Q: The target is DUF4242 domain-containing protein, from Bacteria; the binder is a nanobody, with each chain numbered sequentially as shown.
Target sequence: MPKFLTFHCEPEKTWEKLEEAYKQLAKETTAVWIRTYYQREKGRRICEWDAPSEESIIVIFKRMCITWEEILSVEEILPMRWR
Starting binder sequence: QVQLQESGGGLEQPGGSLRLSCATSGVLDDNLFVGWYRQAPGKQRELVATFLTSGIIEYADFVEGRFTISRDNAKNTVYLQMNGLRPEDTAVYYCHAYRKPPGSGRYDHYWGQGTQVTVSS

In silico complex, binder last:
């Protein structure tokens, strides 16, 4: 399944509001949220997804009223392949 | 830069109809994706209806077939036809658009100022 990174900057959102969103994101089955890296002081997040398409993720963001800056199709390179 | 202006809100009775308009300052083409959101007092903003990149239209479950989103590219306008209005549809309705500019990996987002819809009980 293709892998994506989504990039967000929402400095106005509190952790409490984000936590509600994350509870709903965790229930999605078509586009699967893997994890988020959160820079709290600037309100920046990088989310990792396994999803069939970029649009399958955008639909979720629209449903949840999440703003996104960028979505990149990526492949994972792990150091264990050389260890 | 794209500017969005909503109009068509107002007061209506339960079961009534309204048509909202979202005029865009830029060209409304297949690369500008427009949708409608709403926010009732004390509640979070929520999706109502939106165009998607695949050409599919997404509606929120609460719409239940009552609202229809459409567009007229010649007039640079997106509409929300609202039928069967209910008191719980009372909210400020916002137009939102996004696009990925050519040569960019990033998305631009635009919001209108909102138009009030009130459905009296």
């Amino acid at each position: 399944m293709p892998k994506f990174l989504t990039f967000h900057c929402e400095p106005e959102k509190t952790w409490e509001k984000l936590e509600e969103a994350y509870k709903q994101l965790a229930k999605e089955t078509t586009a699967v949220w893997i994890r988020t890296y959160y820079q709290r002081e600037k309100g920046r997040r990088i989310c990792e997804w396994d999803a069939p398409s970029e649009e399958s993720i955008i639909v979720i963001f629209k449903r949840m009223c999440i703003t996104w800056e960028e979505i990149l199709s990526v492949e994972e390179i792990l150091p264990m392949r050389w260890r | 830069q794209v500017q969005l202006q909503e109009s068509g809100g107002g007061l209506e009775q339960p079961g009534g109809s309204l048509r909202l308009s979202c005029a865009t300052s830029g060209v409304l083409d297949d690369n500008l994706f427009v949708g409608w959101y709403r926010q009732a007092p004390g509640k979070q903003r929520e999706l109502v209806a939106t165009f998607l990149t695949s050409g599919i239209i997404e509606y929120a479950d609460f719409v239940e077939g009552r609202f229809t989103i459409s567009r007229d590219n010649a007039k640079n306008t997106v509409y929300l036809q609202m039928n069967g209005l209910r008191p719980e549809d009372t909210a400020v309705y916002y137009c939102h658009a996004y696009r990925k500019p050519p040569g960019s990996g990033r998305y631009d987002h635009y919001w209108g100022q909102g138009t009030q819809v009130t459905v009296s009980s």
Nothing here was made or measured in a laboratory: the structures are computed, and every effect on binding is a prediction. Step 1 is the edit H109V, made to the starting design, which is the first incumbent. The binder's H109, in CDR3, rests against the target's T67 and W68, and its side chain hydrogen-bonds to the backbone of W68. Would H109V be considered an affinity-maturing change?

A: No, it is predicted to erode affinity severely, so the incumbent stays. The model finds no reliable placement for V109. A likely reason is that valine has neither histidine's aromatic ring nor a polar side chain to replace that hydrogen bond.

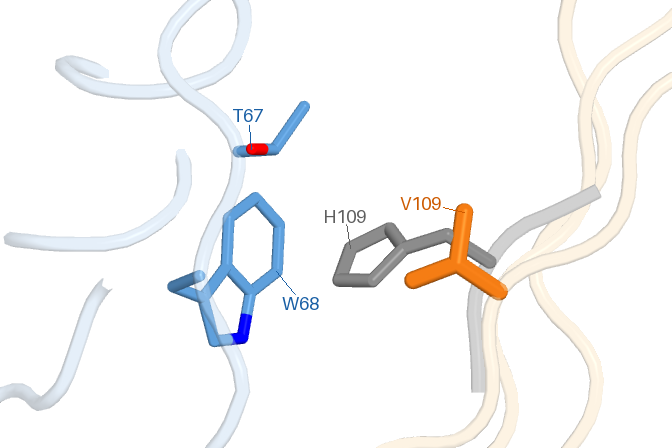
H109V in close-up, with the old side chain in gray, the new one in orange and the target's T67 and W68 in blue. Here and below, any dashes link polar atoms that lie close in one sampled model; some don't hold up in repeat predictions, and the text doesn't count them.

Q: Step 2 joins two neighbouring CDR3 edits, R106N+Y107N. R106 forms a salt bridge with the target's E70 and lies against it. Y107 hydrogen-bonds to E54, contacts I58, W68 and I71, and pairs backbone to backbone with E69. Is the R106N+Y107N variant predicted to bind the target more strongly?

A: No, it appears to bind far more weakly, and the incumbent holds. No trustworthy pose emerges for either asparagine. The pair removes a positive charge facing E70 and an aromatic ring facing I58, W68 and I71, which probably hurts, but this step cannot divide the blame.

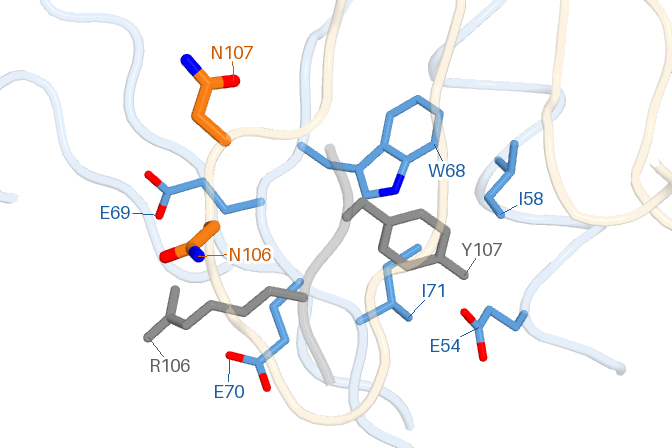
R106N and Y107N laid onto the earlier design's pose, with target residues E54, I58, W68, E69, E70 and I71.

Q: Step 3 is L52F+Y107L. L52, in CDR2, sits against the target's V59; Y107 has the contacts just described. Does the L52F+Y107L variant represent an improvement in binding to the target?

A: No, a large regression is predicted, and the incumbent is unchanged. Again the modelled complex is too uncertain to read contacts from. Leucine is greasy but lacks tyrosine's ring and hydroxyl, a plausible weakness at 107. With two edits made together, though, the cause stays open.

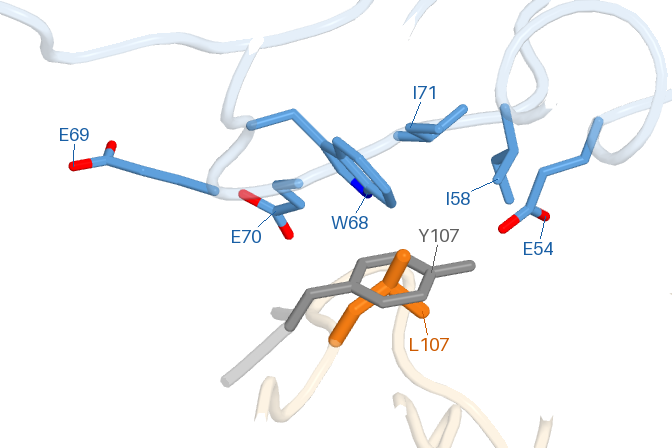
Y107L in close-up, with target residues E54, I58, W68, E69, E70 and I71.

Q: Step 4 is L52F alone, on the same incumbent, where L52 touches V59. Is L52F likely to make the binder stickier toward the target?

A: No, its stickiness is predicted to be about the same, and the incumbent stays. F52 reaches more of the target's helix, touching E55, I58, V59 and K62, but Y37 and H96 both lose their hydrogen bonds to K62. Those changes may offset each other. The result also suggests that Y107L did most of the damage in step 3.

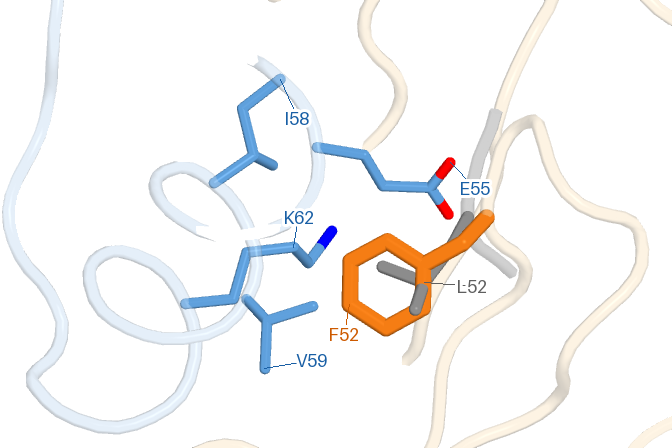
L52F in close-up, with target residues E55, I58, V59 and K62.

Q: Step 5 is S54N, in CDR2. S54 hydrogen-bonds to the target's E55 through both its backbone and its side chain. Would S54N be considered an affinity-maturing change?

A: No, predicted affinity stays roughly flat, and S54 is kept. N54 only grazes E55, while neighbouring T53 swaps its hydrogen bond to E55 for a packing contact. Asparagine is still polar, which may help it be tolerated, though the contacts alone don't explain the tie.

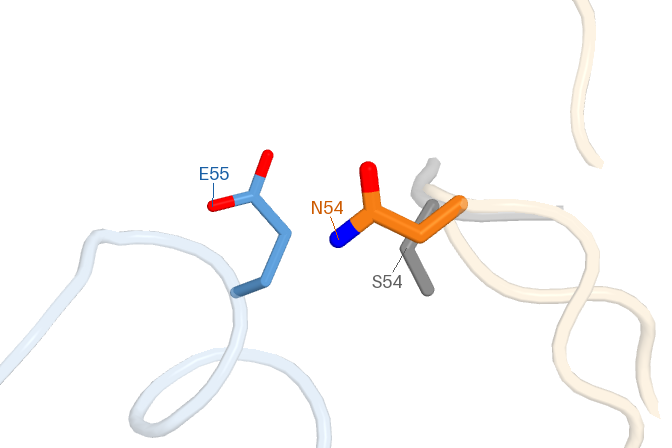
S54N in close-up, with target residue E55.

Q: Step 6 is E58L, also in CDR2. E58 makes a salt bridge with the target's R63. Is the E58L variant predicted to bind the target more strongly?

A: Yes, it appears to bind more strongly, and E58L is carried forward in a new incumbent. L58 lies against V59 and R63. The salt bridge goes, as do L47's contact with R63 and T50's hydrogen bond to K62. Greasy contact with V59 may be worth more here than the lost charge pairing.

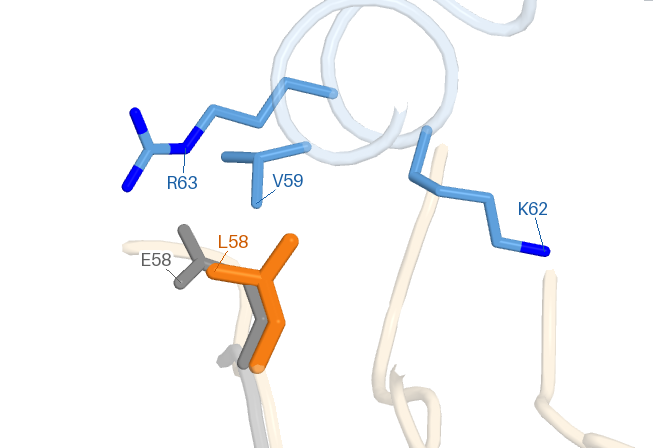
E58L in close-up, with target residues V59, K62 and R63.

Q: Step 7 is H96G, in CDR3, on the incumbent carrying E58L. H96 hydrogen-bonds to the target's K62. Does the H96G variant represent an improvement in binding to the target?

A: No, a regression is predicted, and H96 remains. G96 has no lasting contact with the target, and R45's contact with C65 and L52's with V59 vanish too. The likely reason is simple: glycine has no side chain with which to engage K62.

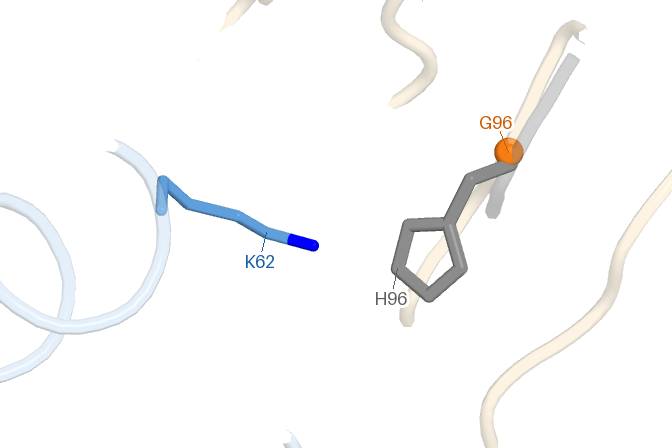
H96G in close-up, with target residue K62.

Q: Step 8 is L52S. In this incumbent L52 touches both E55 and V59 on the target. Is L52S likely to make the binder stickier toward the target?

A: No, it is likely to be far less sticky, by prediction, and L52 stays. S52 gains a hydrogen bond to E55, and Y98 gains one to K62. Against that, Y37 loses its bond to K62, T53 its backbone bond to E55, and L58 its contact with R63. Serine is probably too small and polar to replace leucine against V59.

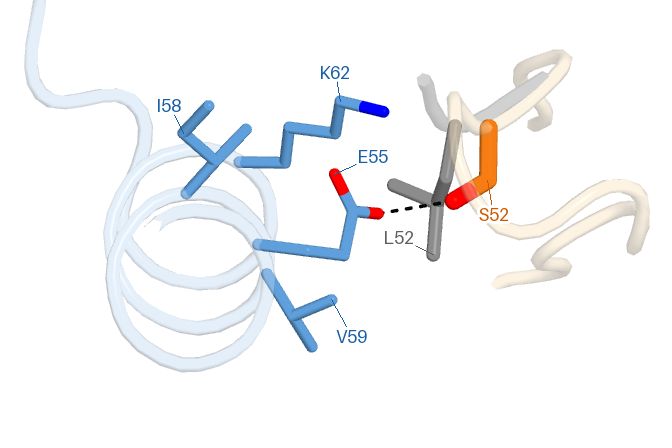
L52S in close-up, with target residues E55, I58, V59 and K62.

Q: Step 9 returns to CDR2 with S54L. S54 still offers E55 a backbone and a side-chain hydrogen bond. Would S54L be considered an affinity-maturing change?

A: No, it is predicted to erode affinity, and the incumbent stands. L54 keeps no stable contact with the target; T53's hydrogen bond to E55 and L52's contact with V59 also go. A greasy side chain is presumably a poor partner for the charged E55.

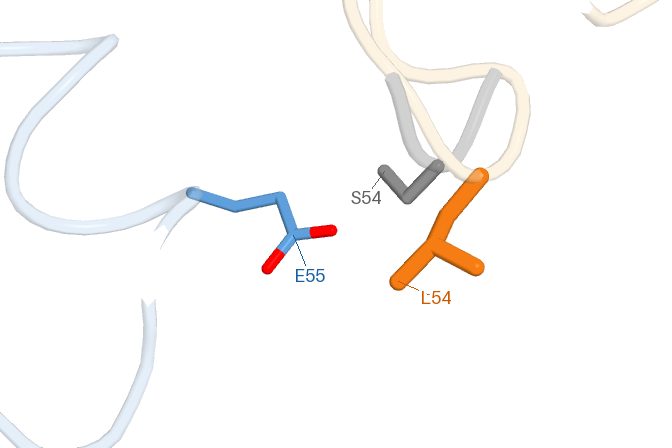
S54L in close-up, with target residue E55.

Q: Step 10 is H109Q. H109 touches T67 and W68 and hydrogen-bonds through its side chain to W68's backbone. Is the H109Q variant predicted to bind the target more strongly?

A: No, it appears to bind more weakly, so H109 stays. Q109 touches only T67. Y98 picks up a hydrogen bond to W68's backbone but leaves I58, while H96 loses its bond to K62 and L52 its contact with V59. Glutamine is polar but has no aromatic ring to set against W68, which may be the shortfall.

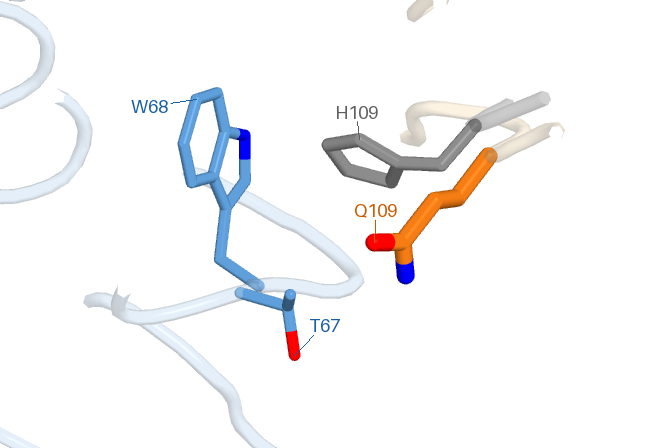
H109Q in close-up, with target residues T67 and W68.

Q: Step 11 combines T50E in CDR2 with G105M in CDR3. T50 lies against the target's K62; G105 pairs backbone to backbone with I71. Does the T50E+G105M variant represent an improvement in binding to the target?

A: No, a large regression is predicted, and neither edit is kept. E50 does form a salt bridge with K62, but M105 trades the backbone pairing for contact with E70. R106 gains a salt bridge with E69, while L58 leaves R63, Y98 leaves I58 and Y107 leaves I71. The lost pairing with I71 may matter, but the two edits are never separated.

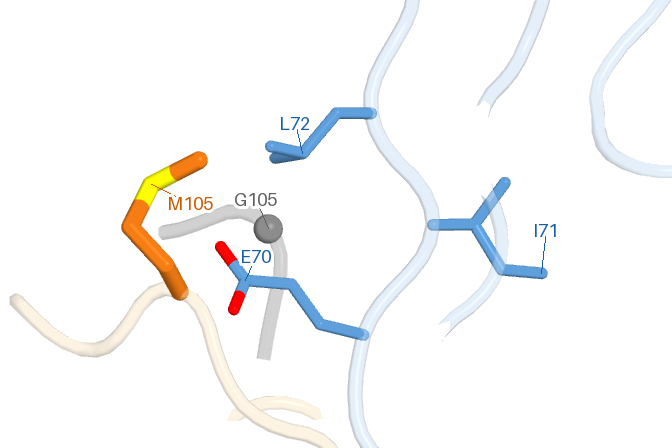
G105M in close-up, with target residues E70, I71 and L72.

Q: Step 12 is S54I, at the CDR2 position whose serine hydrogen-bonds twice to E55. Is S54I likely to make the binder stickier toward the target?

A: No, it is predicted to be less sticky, and S54 stays. I54 does rest against E55, but both of its hydrogen bonds are gone, L52 lets go of E55 and V59, and T53 loses its backbone bond to E55. As with leucine, a greasy side chain seems ill suited to an acidic neighbour.

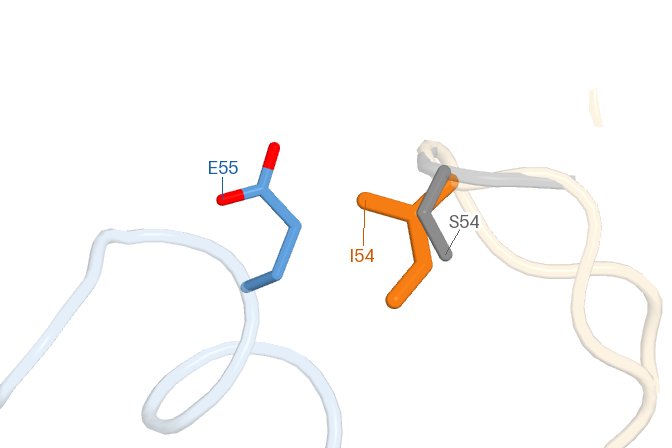
S54I in close-up, with target residue E55.

Q: Step 13 is D30S, in CDR1. D30 has no steady contact with the target. Would D30S be considered an affinity-maturing change?

A: No, predicted affinity is about flat, and D30 is retained. S30 doesn't make steady contact either, which fits the small effect.

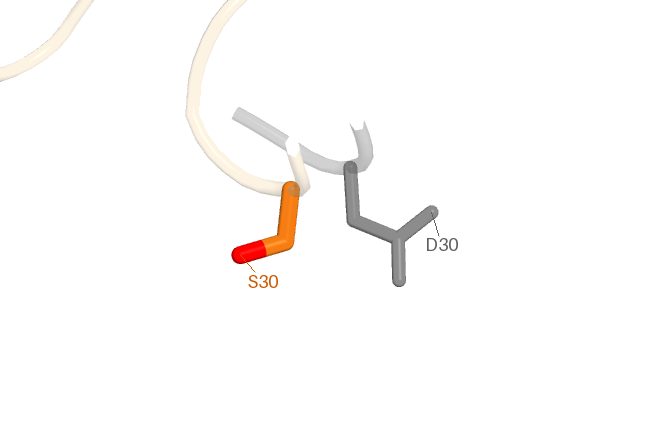
D30S in close-up, with no target residue near enough to be drawn.

Q: Step 14 is H96E. In the incumbent, H96 hydrogen-bonds to K62. Is the H96E variant predicted to bind the target more strongly?

A: Yes, it appears to bind more strongly, and the new incumbent carries E58L and H96E. E96 forms a salt bridge with K62. Pairing a negative side chain with a positive one is the likely gain.

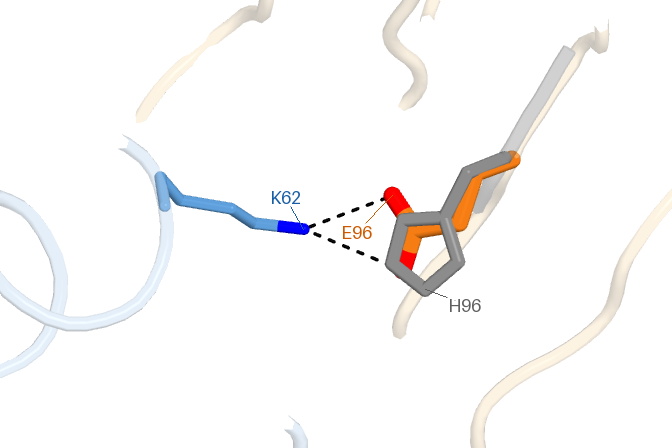
H96E in close-up, with target residue K62.

Q: Step 15 is E96Y, at that same position, where E96 now has its salt bridge with K62. Does the E96Y variant represent an improvement in binding to the target?

A: No, a large regression is predicted, and E96 stays. Y96 merely brushes K62 and W68, and Y37 loses its hydrogen bond to K62. Tyrosine carries no negative charge to pair with the lysine, which probably counts against it.

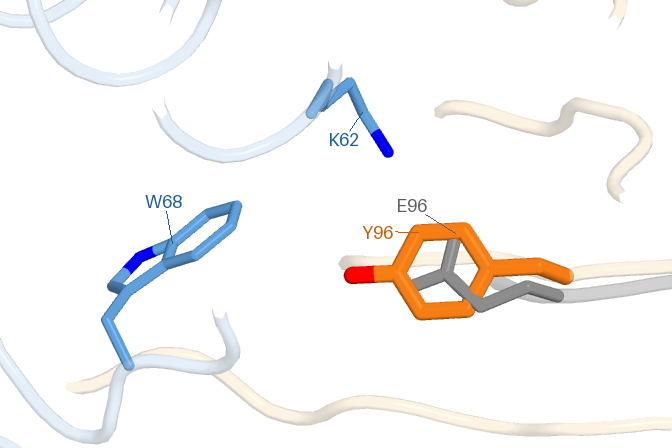
E96Y in close-up, with target residues K62 and W68.

Q: Step 16 is I56R+Y98D. I56, in CDR2, hardly meets the target's E55; Y98, in CDR3, lies against I58, K62 and W68. Is I56R+Y98D likely to make the binder stickier toward the target?

A: Yes, it is predicted to be stickier, and both edits join E58L and H96E in the incumbent. R56 makes a salt bridge with E55. D98 makes one with K62 and still touches W68, though it gives up I58, and R45 loses C65. Two new pairs of opposite charges may explain the gain, but the edits' separate shares are unknown.

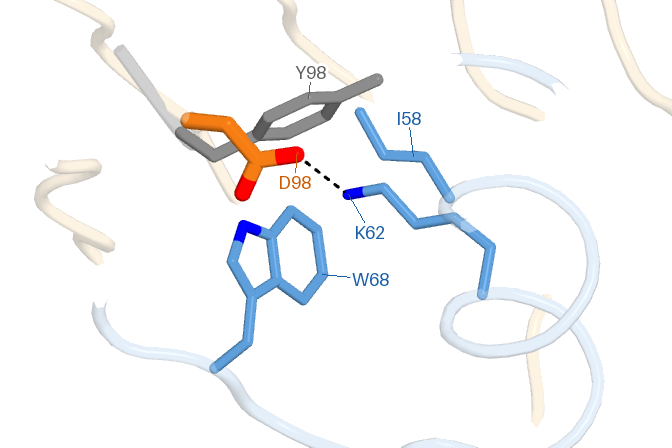
Y98D in close-up, with target residues I58, K62 and W68.

Q: Step 17 is Y107W. Y107 hydrogen-bonds to E54, touches I58, W68 and I71, and pairs with E69 through its backbone. Would Y107W be considered an affinity-maturing change?

A: No, affinity is predicted to stay about level, and Y107 is kept. W107 touches E54, I58 and W68 and preserves the backbone pairing, but loses the hydrogen bond to E54 and the contact with I71. Keeping a large aromatic ring probably limits the cost.

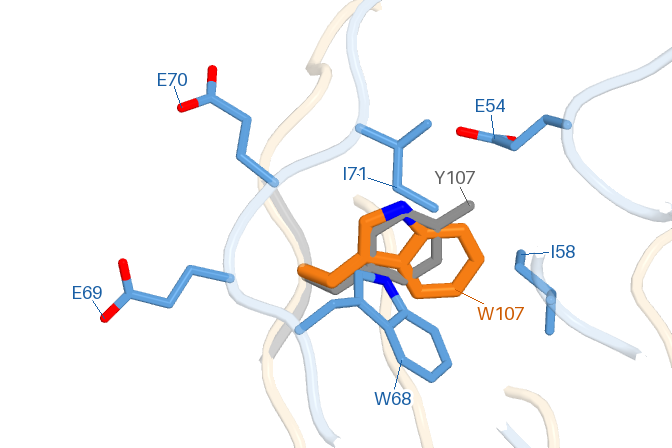
Y107W in close-up, with target residues E54, I58, W68, E69, E70 and I71.

Q: Step 18 is L28A, in CDR1, where L28 has no steady contact with the target. Is the L28A variant predicted to bind the target more strongly?

A: No, it appears comparable, and L28 stays. A28 makes no steady contact either. In the model, L52 loses V59 and T53 loses both its hydrogen bonds to E55, so the contacts don't explain the near tie.

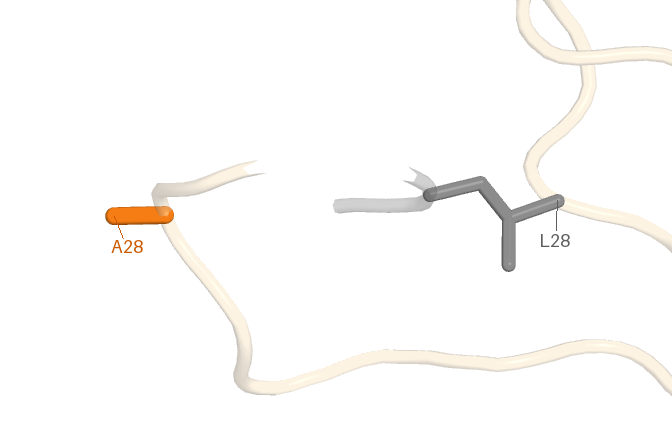
L28A in close-up, the old binder laid onto the new pose, with no target residue near enough to be drawn.

Q: Step 19 is L52F+E96H. L52 touches E55 and V59; E96 holds its salt bridge with K62. Does the L52F+E96H variant represent an improvement in binding to the target?

A: No, a regression is predicted, and the incumbent remains. F52 touches E55, I58, V59 and K62, but H96 scarcely meets K62. Y37 loses its bond to K62, and T53 both of its bonds to E55. Losing the negative charge at 96 is a plausible cause, since L52F alone was roughly neutral in the starting design, but the pair isn't separated here.

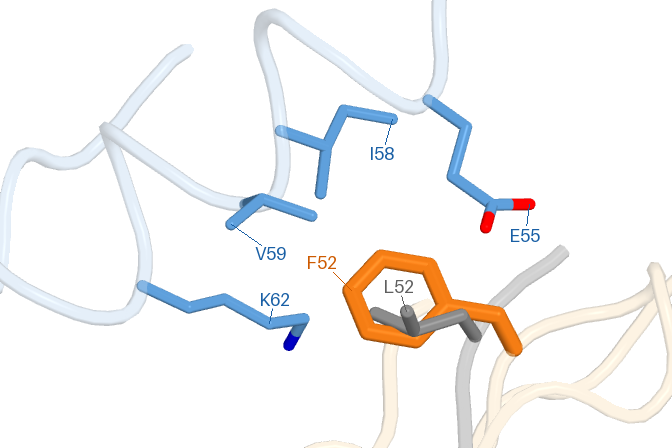
L52F in close-up, with target residues E55, I58, V59 and K62.

Q: Which design finishes best, and what does it carry?

A: The incumbent from step 16, with E58L, H96E, I56R and Y98D. It is predicted to bind far more strongly than the start.
Final binder sequence: QVQLQESGGGLEQPGGSLRLSCATSGVLDDNLFVGWYRQAPGKQRELVATFLTSGRILYADFVEGRFTISRDNAKNTVYLQMNGLRPEDTAVYYCEADRKPPGSGRYDHYWGQGTQVTVSS

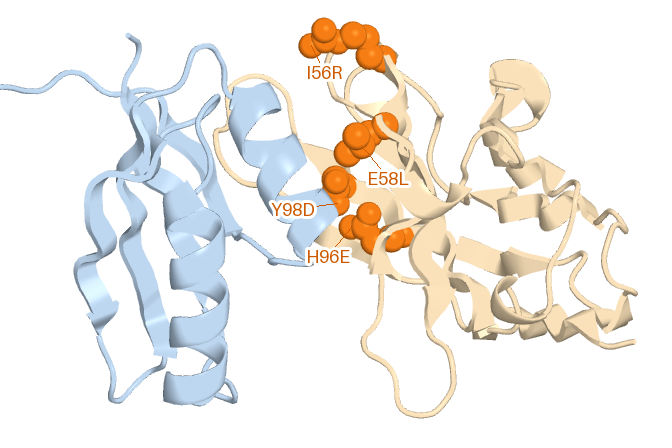
The whole final complex, with the target in pale blue, the binder in pale orange and the side chains that differ from the start as orange spheres.

Q: What does this target want from a binder?

A: The predictions favor matching charges along the target's helix. K62 suits an acid at 96: glutamate outdoes histidine, while glycine and tyrosine do worse than the residues they replace. Aspartate at 98 and arginine at 56, facing K62 and E55, look favorable too, but were tested only together.

Beside those charges, V59 favors greasy side chains. Leucine at 58 beats glutamate, and position 52 accepts leucine or phenylalanine but not serine. At 54, next to E55, small and polar serine is the safe choice; asparagine is about equal, while leucine and isoleucine cost binding.

Around W68, position 107 wants a large aromatic, tyrosine or tryptophan; the leucine and asparagine variants fared far worse, though each came with a second edit. Histidine suits 109 better than valine or glutamine. R106, facing E70, and G105, paired with I71, are best left alone, though each was changed only alongside another edit.

Finally, the predictions offer little reason to spend edits on 28 and 30, which don't steadily touch the target. What to avoid is a greasy residue against E55, an uncharged one at 96, or a small polar one against V59.